The target was thioredoxin-dependent peroxiredoxin.

Target sequence: MPDTQMENTATTVAPDFTLPQDGGDPVTLSALRPAPVVLFFYPRDNTPGCTTEAQGFTALKAEFEAVGAQVYGISKDSLASHAKFRDKKDLTIPLLSDEEGTTCEDFGVWKEKSMYGKTFMGIERSTFLIDGTGAIVREWRKVKVKGHVEEVLDAVKAL

Starting minibinder: SLRAIRLRRTIAGAKQEEMRLARRIGQLKEEIKQAKAAGDKERLKEAQEKLARVQKYLMMVKMMRLKAMKKLKAQ

Predicted complex (target, then binder):
Amino acid sequence: MPDTQMENTATTVAPDFTLPQDGGDPVTLSALRPAPVVLFFYPRDNTPGCTTEAQGFTALKAEFEAVGAQVYGISKDSLASHAKFRDKKDLTIPLLSDEEGTTCEDFGVWKEKSMYGKTFMGIERSTFLIDGTGAIVREWRKVKVKGHVEEVLDAVKAL
Amino acid sequence: SLRAIRLRRTIAGAKQEEMRLARRIGQLKEEIKQAKAAGDKERLKEAQEKLARVQKYLMMVKMMRLKAMKKLKAQ
């Protein structure tokens, strides 16, 4: 069989979605074009890693805006949970609720996890950079939070 | 124009989400029926609360679509 895997990844169009955010209208991904879009999928509101990640994106929000990029966090938490999380942790990055949606599934980040011999479904911490054409041009899977936000900003600047 | 393209995408995205939410409402109404039949009060309360949230979100999506349609028509 020919090995053609490298060519197909360069043209993958991000799955479209419409998701609610707290404090504004729902967001449709395709309607953000041609702005570059950063989507960070995180496991759950109010956990230490998720807080650090969201605060990091908040701290660099102006730098993302300076290069025309829009940044959204996504989890399966409710809209009410997102509102409390943003308020308590002083987050200014919009958070989208996939509680009633399939966006985590469509992006392939809703994974079976195992802990103490038990299985359950959860979000694998991941980030996607989507360019102005709607193509996924960079993915980070199994994200380690330290240094991640800066790495994502560098990738957006390189577009 | 770019504004018109973005409005059309908003409208299309909203229509797709409205259809999905309508199916979800049907599922939740069936869950409520099953919880009542089982006498499961906690399951019933959860499903009723979720139904209310989904119905509210559906209205938000409909309003977003209607606003976008009005803006597109005014161009």
């Amino acid at each position: 069989m020919p090995d053609t895997q490298m060519e197909n990844t360069a043209t993958t169009v991000a799955p479209d979605f419409t998701l609610p955010q707290d404090g504004g209208d729902p967001v449709t991904l395709s309607a953000l074009r041609p702005a570059p879009v950063v989507l960070f999928f995180y496991p759950r509101d109010n956990t230490p890693g998720c807080t650090t990640e969201a605060q990091g994106f908040t701290a660099l929000k102006a730098e993302f805006e300076a290069v025309g990029a829009q940044v959204y966090g996504i989890s399966k938490d409710s809209l009410a949970s997102h509102a409390k999380f943003r308020d308590k942790k002083d987050l200014t990055i919009p958070l989208l609720s996939d509680e009633e949606g399939t966006t985590c599934e469509d992006f392939g980040v809703w994974k079976e996890k195992s802990m103490y011999g038990k299985t359950f479904m959860g979000i694998e911490r991941s980030t996607f950079l989507i360019d102005g054409t709607g193509a996924i041009v960079r993915e980070w899977r199994k994200v380690k939070v330290k240094g991640h936000v800066e790495e994502v900003l560098d990738a957006v600047k390189a577009l | 124009s770019l504004r018109a393209i973005r409005l059309r995408r908003t409208i299309a995205g909203a229509k797709q989400e409205e259809m999905r939410l309508a199916r979800r409402i049907g599922q939740l109404k069936e869950e409520i029926k099953q919880a009542k039949a089982a006498g499961d009060k906690e399951r019933l309360k959860e499903a009723q609360e979720k139904l209310a949230r989904v119905q509210k979100y559906l209205m938000m999506v409909k309003m977003m679509r209607l606003k976008a349609m009005k803006k597109l028509k005014a161009q």

All structures and binding outcomes here were computed, and none was measured in the lab.

The first step modeled R6->K, E17->N, M60->H and M64->F in the binder, and the set appeared to impair binding severely. In the parent, the best design so far, R6 hydrogen-bonded to the backbone of target R33 and E17 rested on target T18. On the second helix, M64 lay against target P26, while M60 grazed target G24 and P26. The variant could not be placed reliably, so no single mutation could be blamed, and the parent was kept.

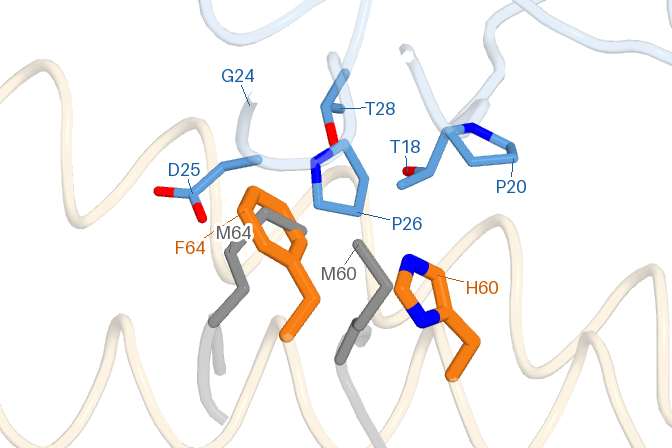
M64->F and M60->H near target G24, D25 and P26, with old side chains gray, new ones orange and target residues blue. Here and below, any dashes link polar atoms that lie close in one sampled model; the discussion ignores those that don't recur across predictions.

The predicted outcome for A14->P with R53->I, relative to the parent, was a large loss. A14 had only brushed target T18, but R53 had formed a salt bridge with target E99. No convincing complex emerged. Proline could have distorted the first helix, and isoleucine cannot pair with a carboxylate, so either was a plausible cause.

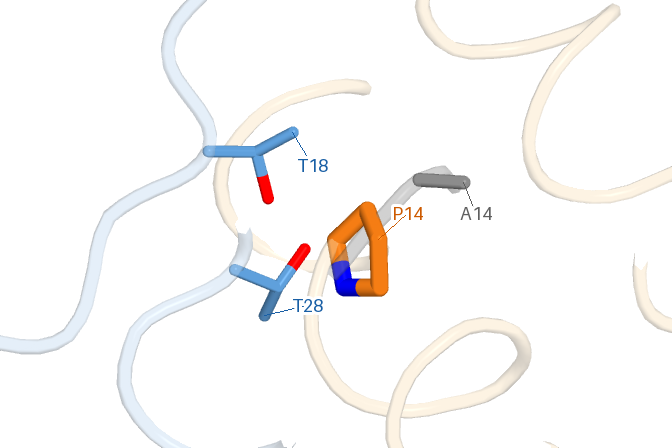
A14->P beside target T18 and T28.

The expected effect on affinity of T10->W and M64->T was strongly detrimental. T10 had sat at the edge of target T28 and A31, and M64 had covered target P26. With no dependable pose to inspect, I could only suspect that tryptophan was too bulky or threonine too short.

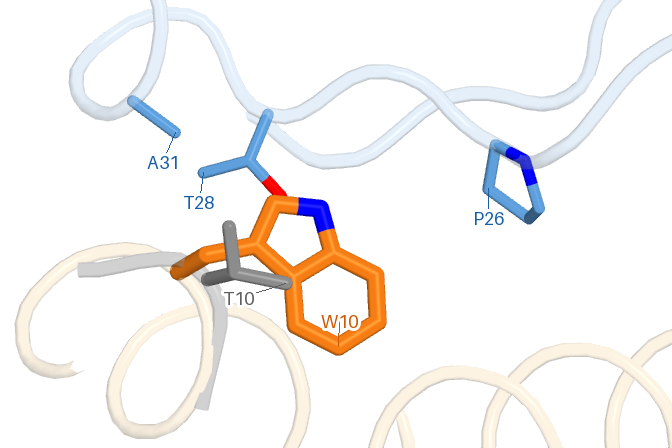
T10->W overlaid on the parent's pose, near target P26, T28 and A31.

With L2->T, G13->F, R20->E and M60->H applied, predicted binding was greatly reduced, and the binder found no settled position. L2 had leaned on target P34, the backbone of G13 had hydrogen-bonded to target T18, and R20 had bonded to the backbone of target E100. A phenyl ring may not have fitted where the helix came so close, and E20 would have brought negative charge toward an acidic loop.

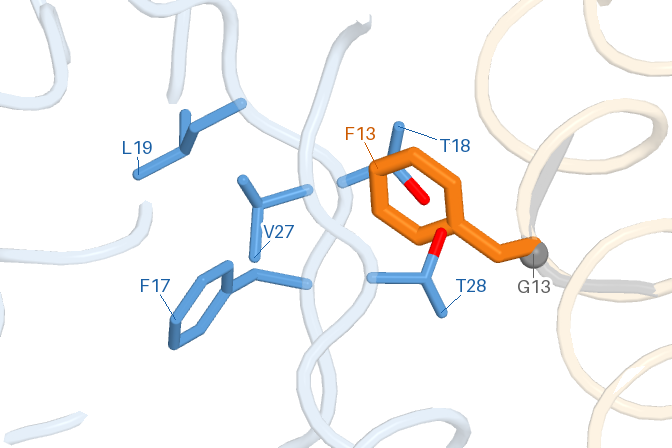
G13->F overlaid on the parent's pose, among target F17, T18, L19 and T28.

My reading of the prediction for A14->F, K50->Q, R53->M and M60->Y was that they weakened binding badly. K50 had lain against target E100 and R53 had paired with target E99, so two positive charges left that acidic loop. Two marginal contacts, A14 and M60, also became large rings. The resulting pose was too uncertain to separate these effects.

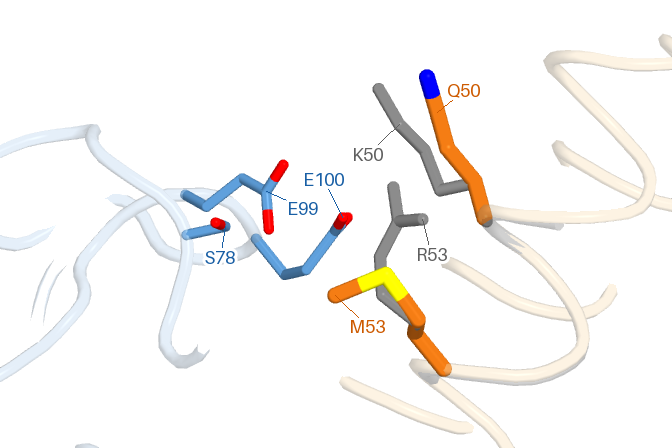
K50->Q and R53->M overlaid on the parent's pose, facing target S78, E99 and E100.

Modeled next were R6->V and R20->M, which appeared to impair binding sharply. These arginines had hydrogen-bonded to the target backbone at R33 and E100, respectively. Neither new side chain can donate such a bond, which may explain why no credible complex formed.

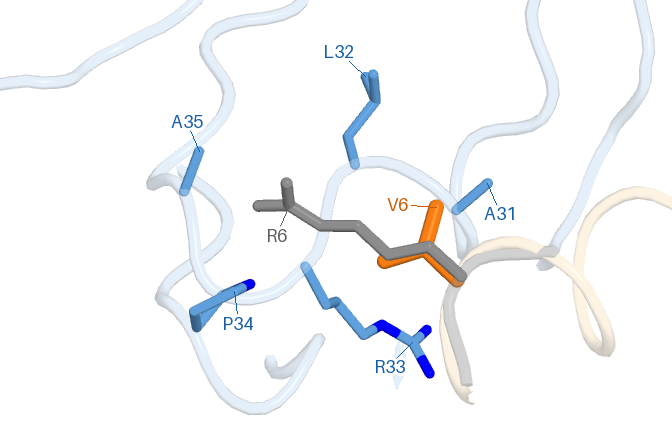
R6->V overlaid on the parent's pose, by target A31, R33 and P34.

Against the parent, still the starting design, the computed outcome for L2->K, R9->L, G13->F and M64->N was a heavy loss. R9 had touched target S30 and A31 and bonded to the S30 backbone, though it sat near the like charge of target R33. Any relief of that repulsion evidently failed to offset the other changes, which included a ring at position 13 and polar replacements for the residues covering target P34 and P26. The docking was unresolved.

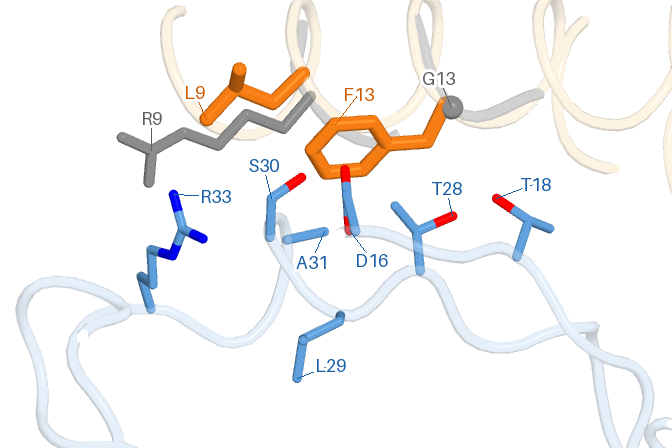
G13->F and R9->L overlaid on the parent's pose, near target T18, S30, A31 and R33.

For K50->R and K67->R, the predicted effect on affinity was beneficial. Where K50 had simply rested on target E100, R50 formed a salt bridge with it and hydrogen-bonded to the backbone of target E99. K67 had hardly reached target D25, whereas R67 made a salt bridge there. Arginine's long reach and broad guanidinium group probably suited these acidic loops. This variant became the parent.

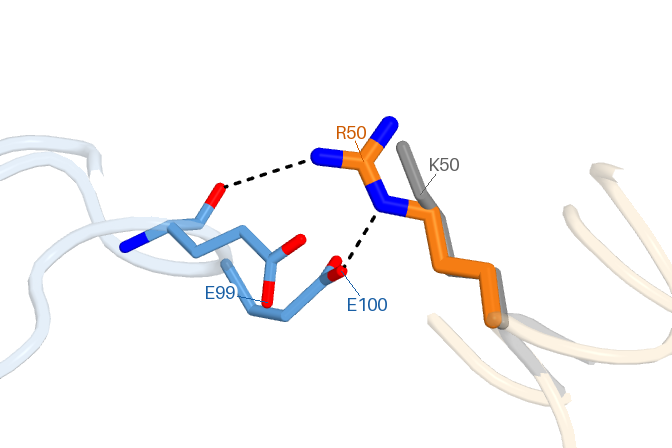
K50->R beside target E99 and E100.

With L2->Y and R24->E in place, modeled binding was much reduced. L2 had contacted target P34, and R24 had made a salt bridge with target E100. The binder shifted to a different pose in which neither new residue held a consistent contact. Repulsion between E24 and target E100 seemed a likely contributor, though it was not tested alone.

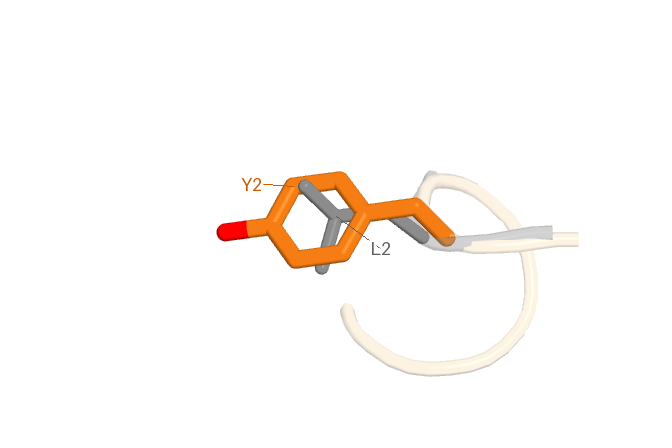
L2->Y with the parent overlaid on the new pose and no target residue close enough to draw.

My guess from the model was that R6->K and R67->K left binding about unchanged. K6 lost the hydrogen bond to the backbone of target R33 and only skimmed target A31, L32 and R33, while K67 kept the salt bridge to target D25. Lysine thus seemed adequate at 67, hinting that R50 mattered more in the earlier gain. The parent kept both arginines.

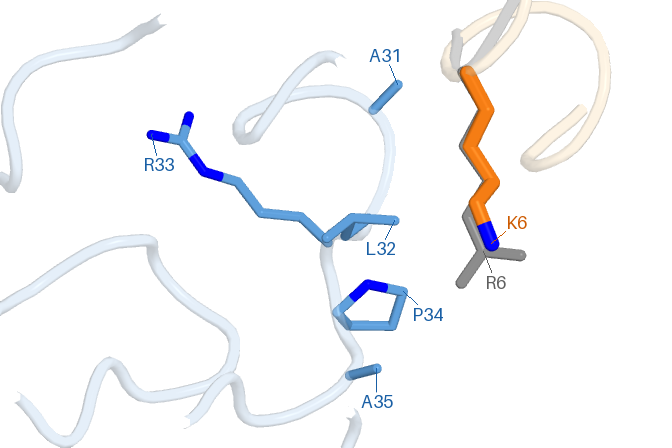
R6->K alongside target A31, L32 and R33.

When E17->Y and M64->L were modeled, they appeared to impair binding. Y17 extended the old contact with target T18 to L19 and P20, and L64 lay on target D25 and P26 just as M64 had. Elsewhere, binder Y57 lost its backbone partner at target T18 and its contact with target P26, bonding instead to the backbone of target L79. Binder R20 and R24 also gained packing, so the contacts did not clearly explain the decline.

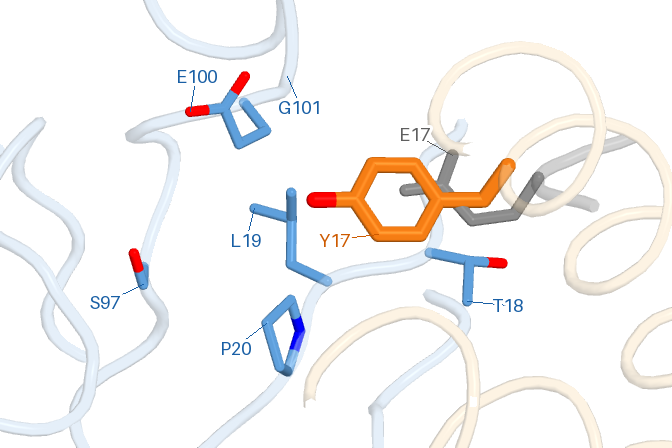
E17->Y near target T18, L19 and P20.

The computed result for R9->K with E17->K, set against the parent, was a large loss, with no trustworthy pose. Lysine may have been unable to reproduce the hold of R9 on target S30 and A31 despite keeping its charge. Equally, the charge reversal at 17, which had rested on target T18, could have been responsible.

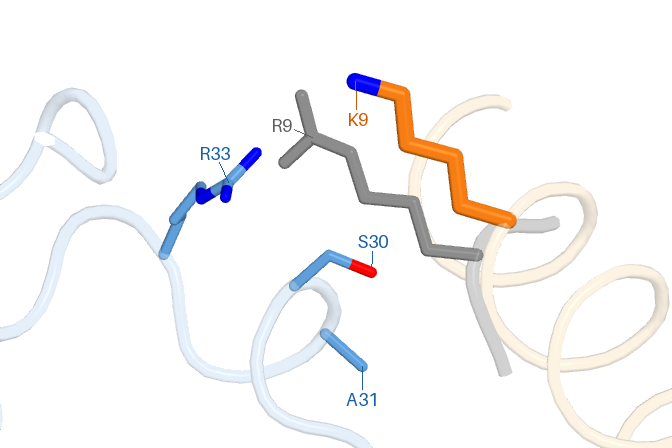
R9->K overlaid on the parent's pose, next to target S30, A31 and R33.

The expected effect of G13->A, R50->H, Y57->M and M60->Y on affinity was severely detrimental. Y57 had bonded to the backbone of target T18 and lain across target P20 and P26, and R50 had engaged target E99 and E100. Methionine lacks the ring and hydroxyl, and histidine is shorter and mostly neutral. Positions 13 and 60, facing target T18 and P26, grew at the same time, and no reliable structure showed which change mattered.

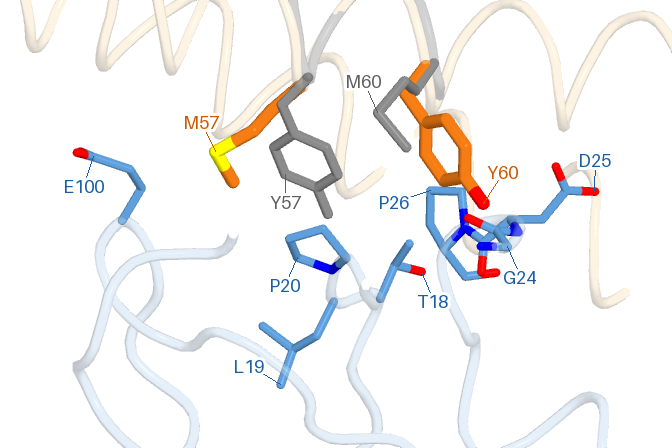
Y57->M and M60->Y overlaid on the parent's pose, by target T18, P20 and P26.

Once R6->D, E17->S, V54->P and Y57->F were applied, predicted binding fell steeply and the placement became uncertain. V54 had sat against target E100, and proline there probably disturbed the second helix. The set also removed the side-chain groups with which R6 and Y57 could hydrogen-bond to the target, and shortened the residue facing target T18.

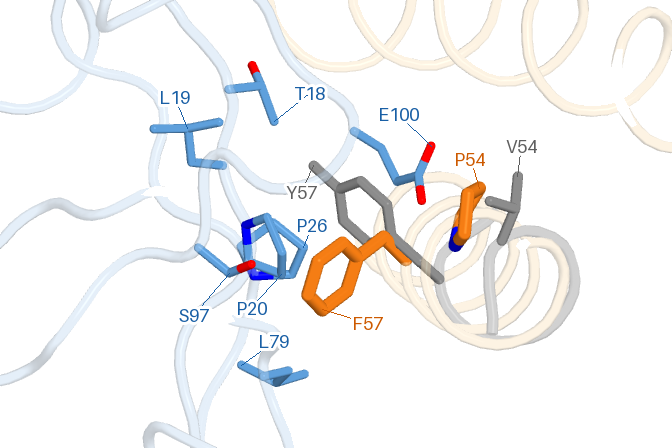
Y57->F and V54->P overlaid on the parent's pose, near target T18, P20, P26 and E100.

I judged from the prediction that G13->S and M64->F strengthened binding. G13 had offered only a backbone hydrogen bond to target T18, whereas S13 bonded to both T18 and the backbone of target F17. F64 kept methionine's contacts with target D25 and P26 and added target T18. A small hydroxyl seemed to suit the close approach, and a ring the surface around the proline, but neither was isolated. Binder R53 gained a salt bridge to target E100 as binder R24 lost its own. Both mutations were carried forward, although F64 had been among the unsuccessful changes of the first step.

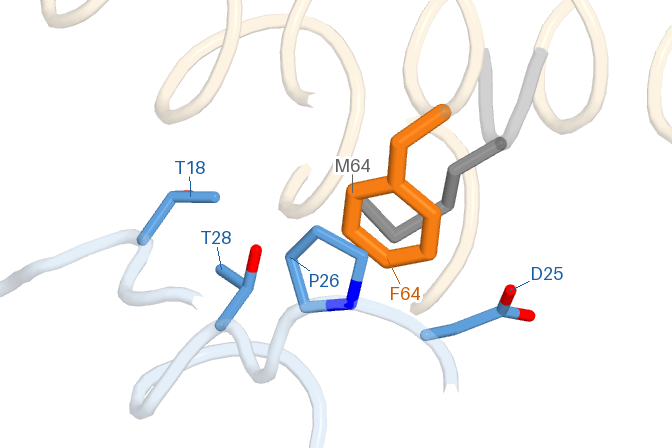
M64->F beside target T18, D25 and P26.

The next model carried T10->I, E17->Q, R20->K and L21->Y, which appeared to enhance binding. I10 settled onto target T28 and A31, which threonine had scarcely reached, and Q17 restored packing on target T18 that had loosened in the previous step. K20 gave up arginine's bond to the backbone of target E100 for a hydrogen bond to target T102 and a salt bridge with target D106. Y21, like the leucine before it, made only glancing contact. Closer packing and the new charge pair may both have helped, even though binder L2 left target P34 and binder R53 lost its bridge to target E100. All four mutations passed into the new parent.

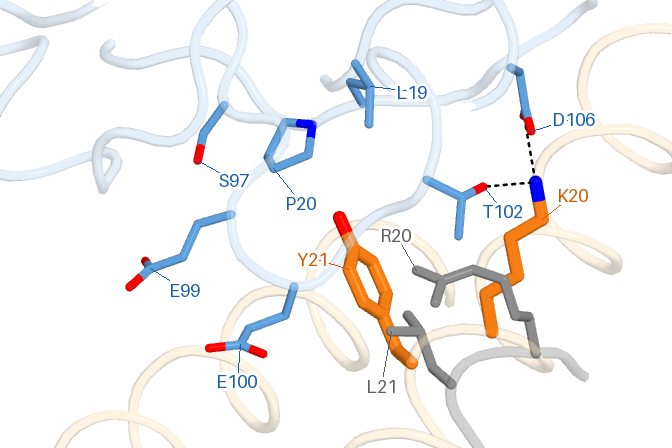
R20->K and L21->Y near target P20, E100, T102 and D106.

Compared with that parent, the predicted outcome for R6->E, I10->M, Y21->K and R53->K was a major loss. R6 had bonded to the backbone of target A31 and R33, I10 had fitted against target T28 and A31, and R53 had paired with target E99, while Y21 was peripheral. Glutamate makes a poor partner for backbone carbonyls, but without a well-defined complex that explanation remained a guess.

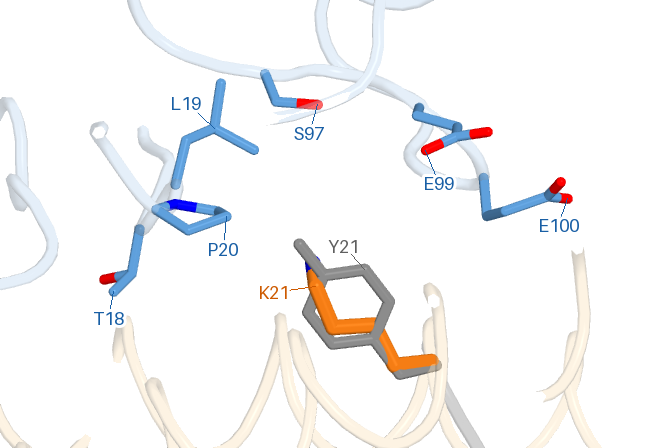
Y21->K overlaid on the parent's pose, near target P20, S97, E99 and E100.

The computed effect on affinity of R9->K and F64->V was strongly detrimental. R9 had bonded to the backbone of target S30, but K9 held no lasting contact. F64 had spanned target T18, D25 and P26, whereas V64 merely grazed target T18 and T28. Both replacements seemed too short for their sites, and either could have driven the loss.

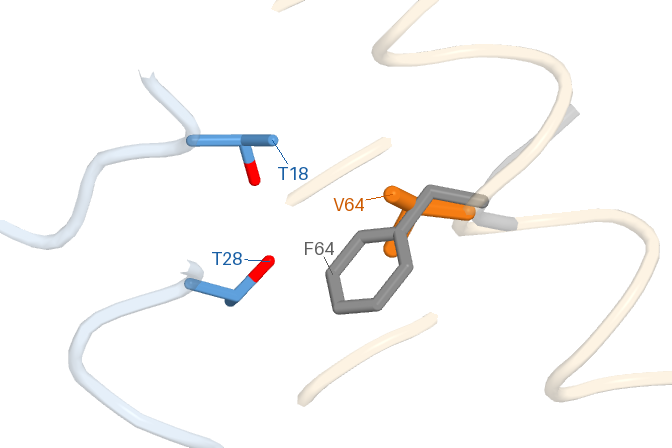
F64->V near target T18 and T28, with the parent overlaid on the new pose.

With R9->Q, R24->V, Y57->F and F64->Q applied, binding was expected to be far weaker. In the parent, R24 again paired with target E100, and Y57 lay among target P20, L79 and E99, hydrogen-bonding to E99 and the L79 backbone. Valine could not supply the charge, nor phenylalanine the hydroxyl, and the glutamines removed the guanidinium at 9 and the ring at 64. The variant had no clear binding mode, and the parent stood.

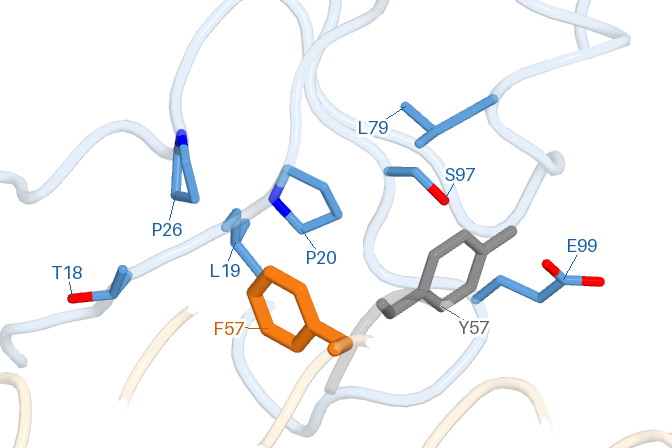
Y57->F among target P20, L79 and E99.

The best design overall combined T10->I, G13->S, E17->Q, R20->K, L21->Y, K50->R, M64->F and K67->R. It was predicted to bind far better than the start, with a confidently modeled interface.

Final sequence: SLRAIRLRRIIASAKQQEMKYARRIGQLKEEIKQAKAAGDKERLKEAQERLARVQKYLMMVKMFRLRAMKKLKAQ

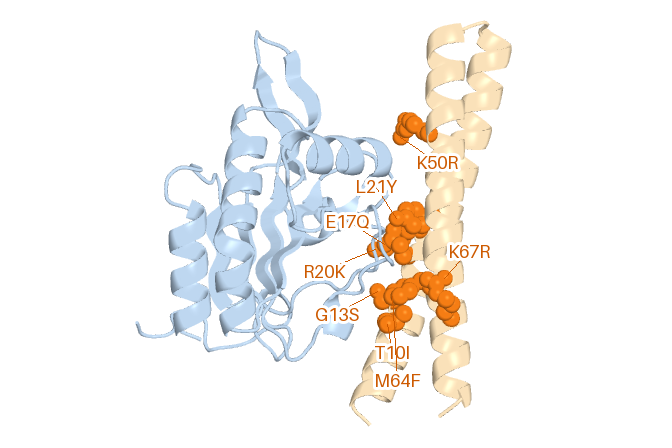
The whole final complex, with the target pale blue, the binder pale orange and side chains that differ from the start as orange spheres.

The predictions favored a binder that met the target's acidic residues with positive charge: R24 and R50 at target E100, R53 at target E99, K20 at target D106, and arginine or lysine at position 67 for target D25. Along the first helix, they favored a small hydroxyl at 13 to bond with target F17 and T18, with A14 and Q17 close against T18 and isoleucine at 10 on target T28 and A31. Arginines at 6 and 9 reached the target backbone between S30 and R33. Lysine was tolerated at 6 in one setting, whereas every variant lacking R9 fared badly.

On the second helix, the models preferred hydrophobic and aromatic packing, with V54 on target E100, Y57 and M60 on target P20 and L79, and V61 and F64 on target T18 and P26. Y57 supplied hydrogen bonds as well, and no variant that replaced it held up. The predictions disfavored prolines within the helices, acidic residues at 6, 20 or 24, loss of charge at 50 or 53, large rings at 10 or 13, and small or polar residues at 64. Because every step changed several residues at once, these preferences remained inferences from combinations.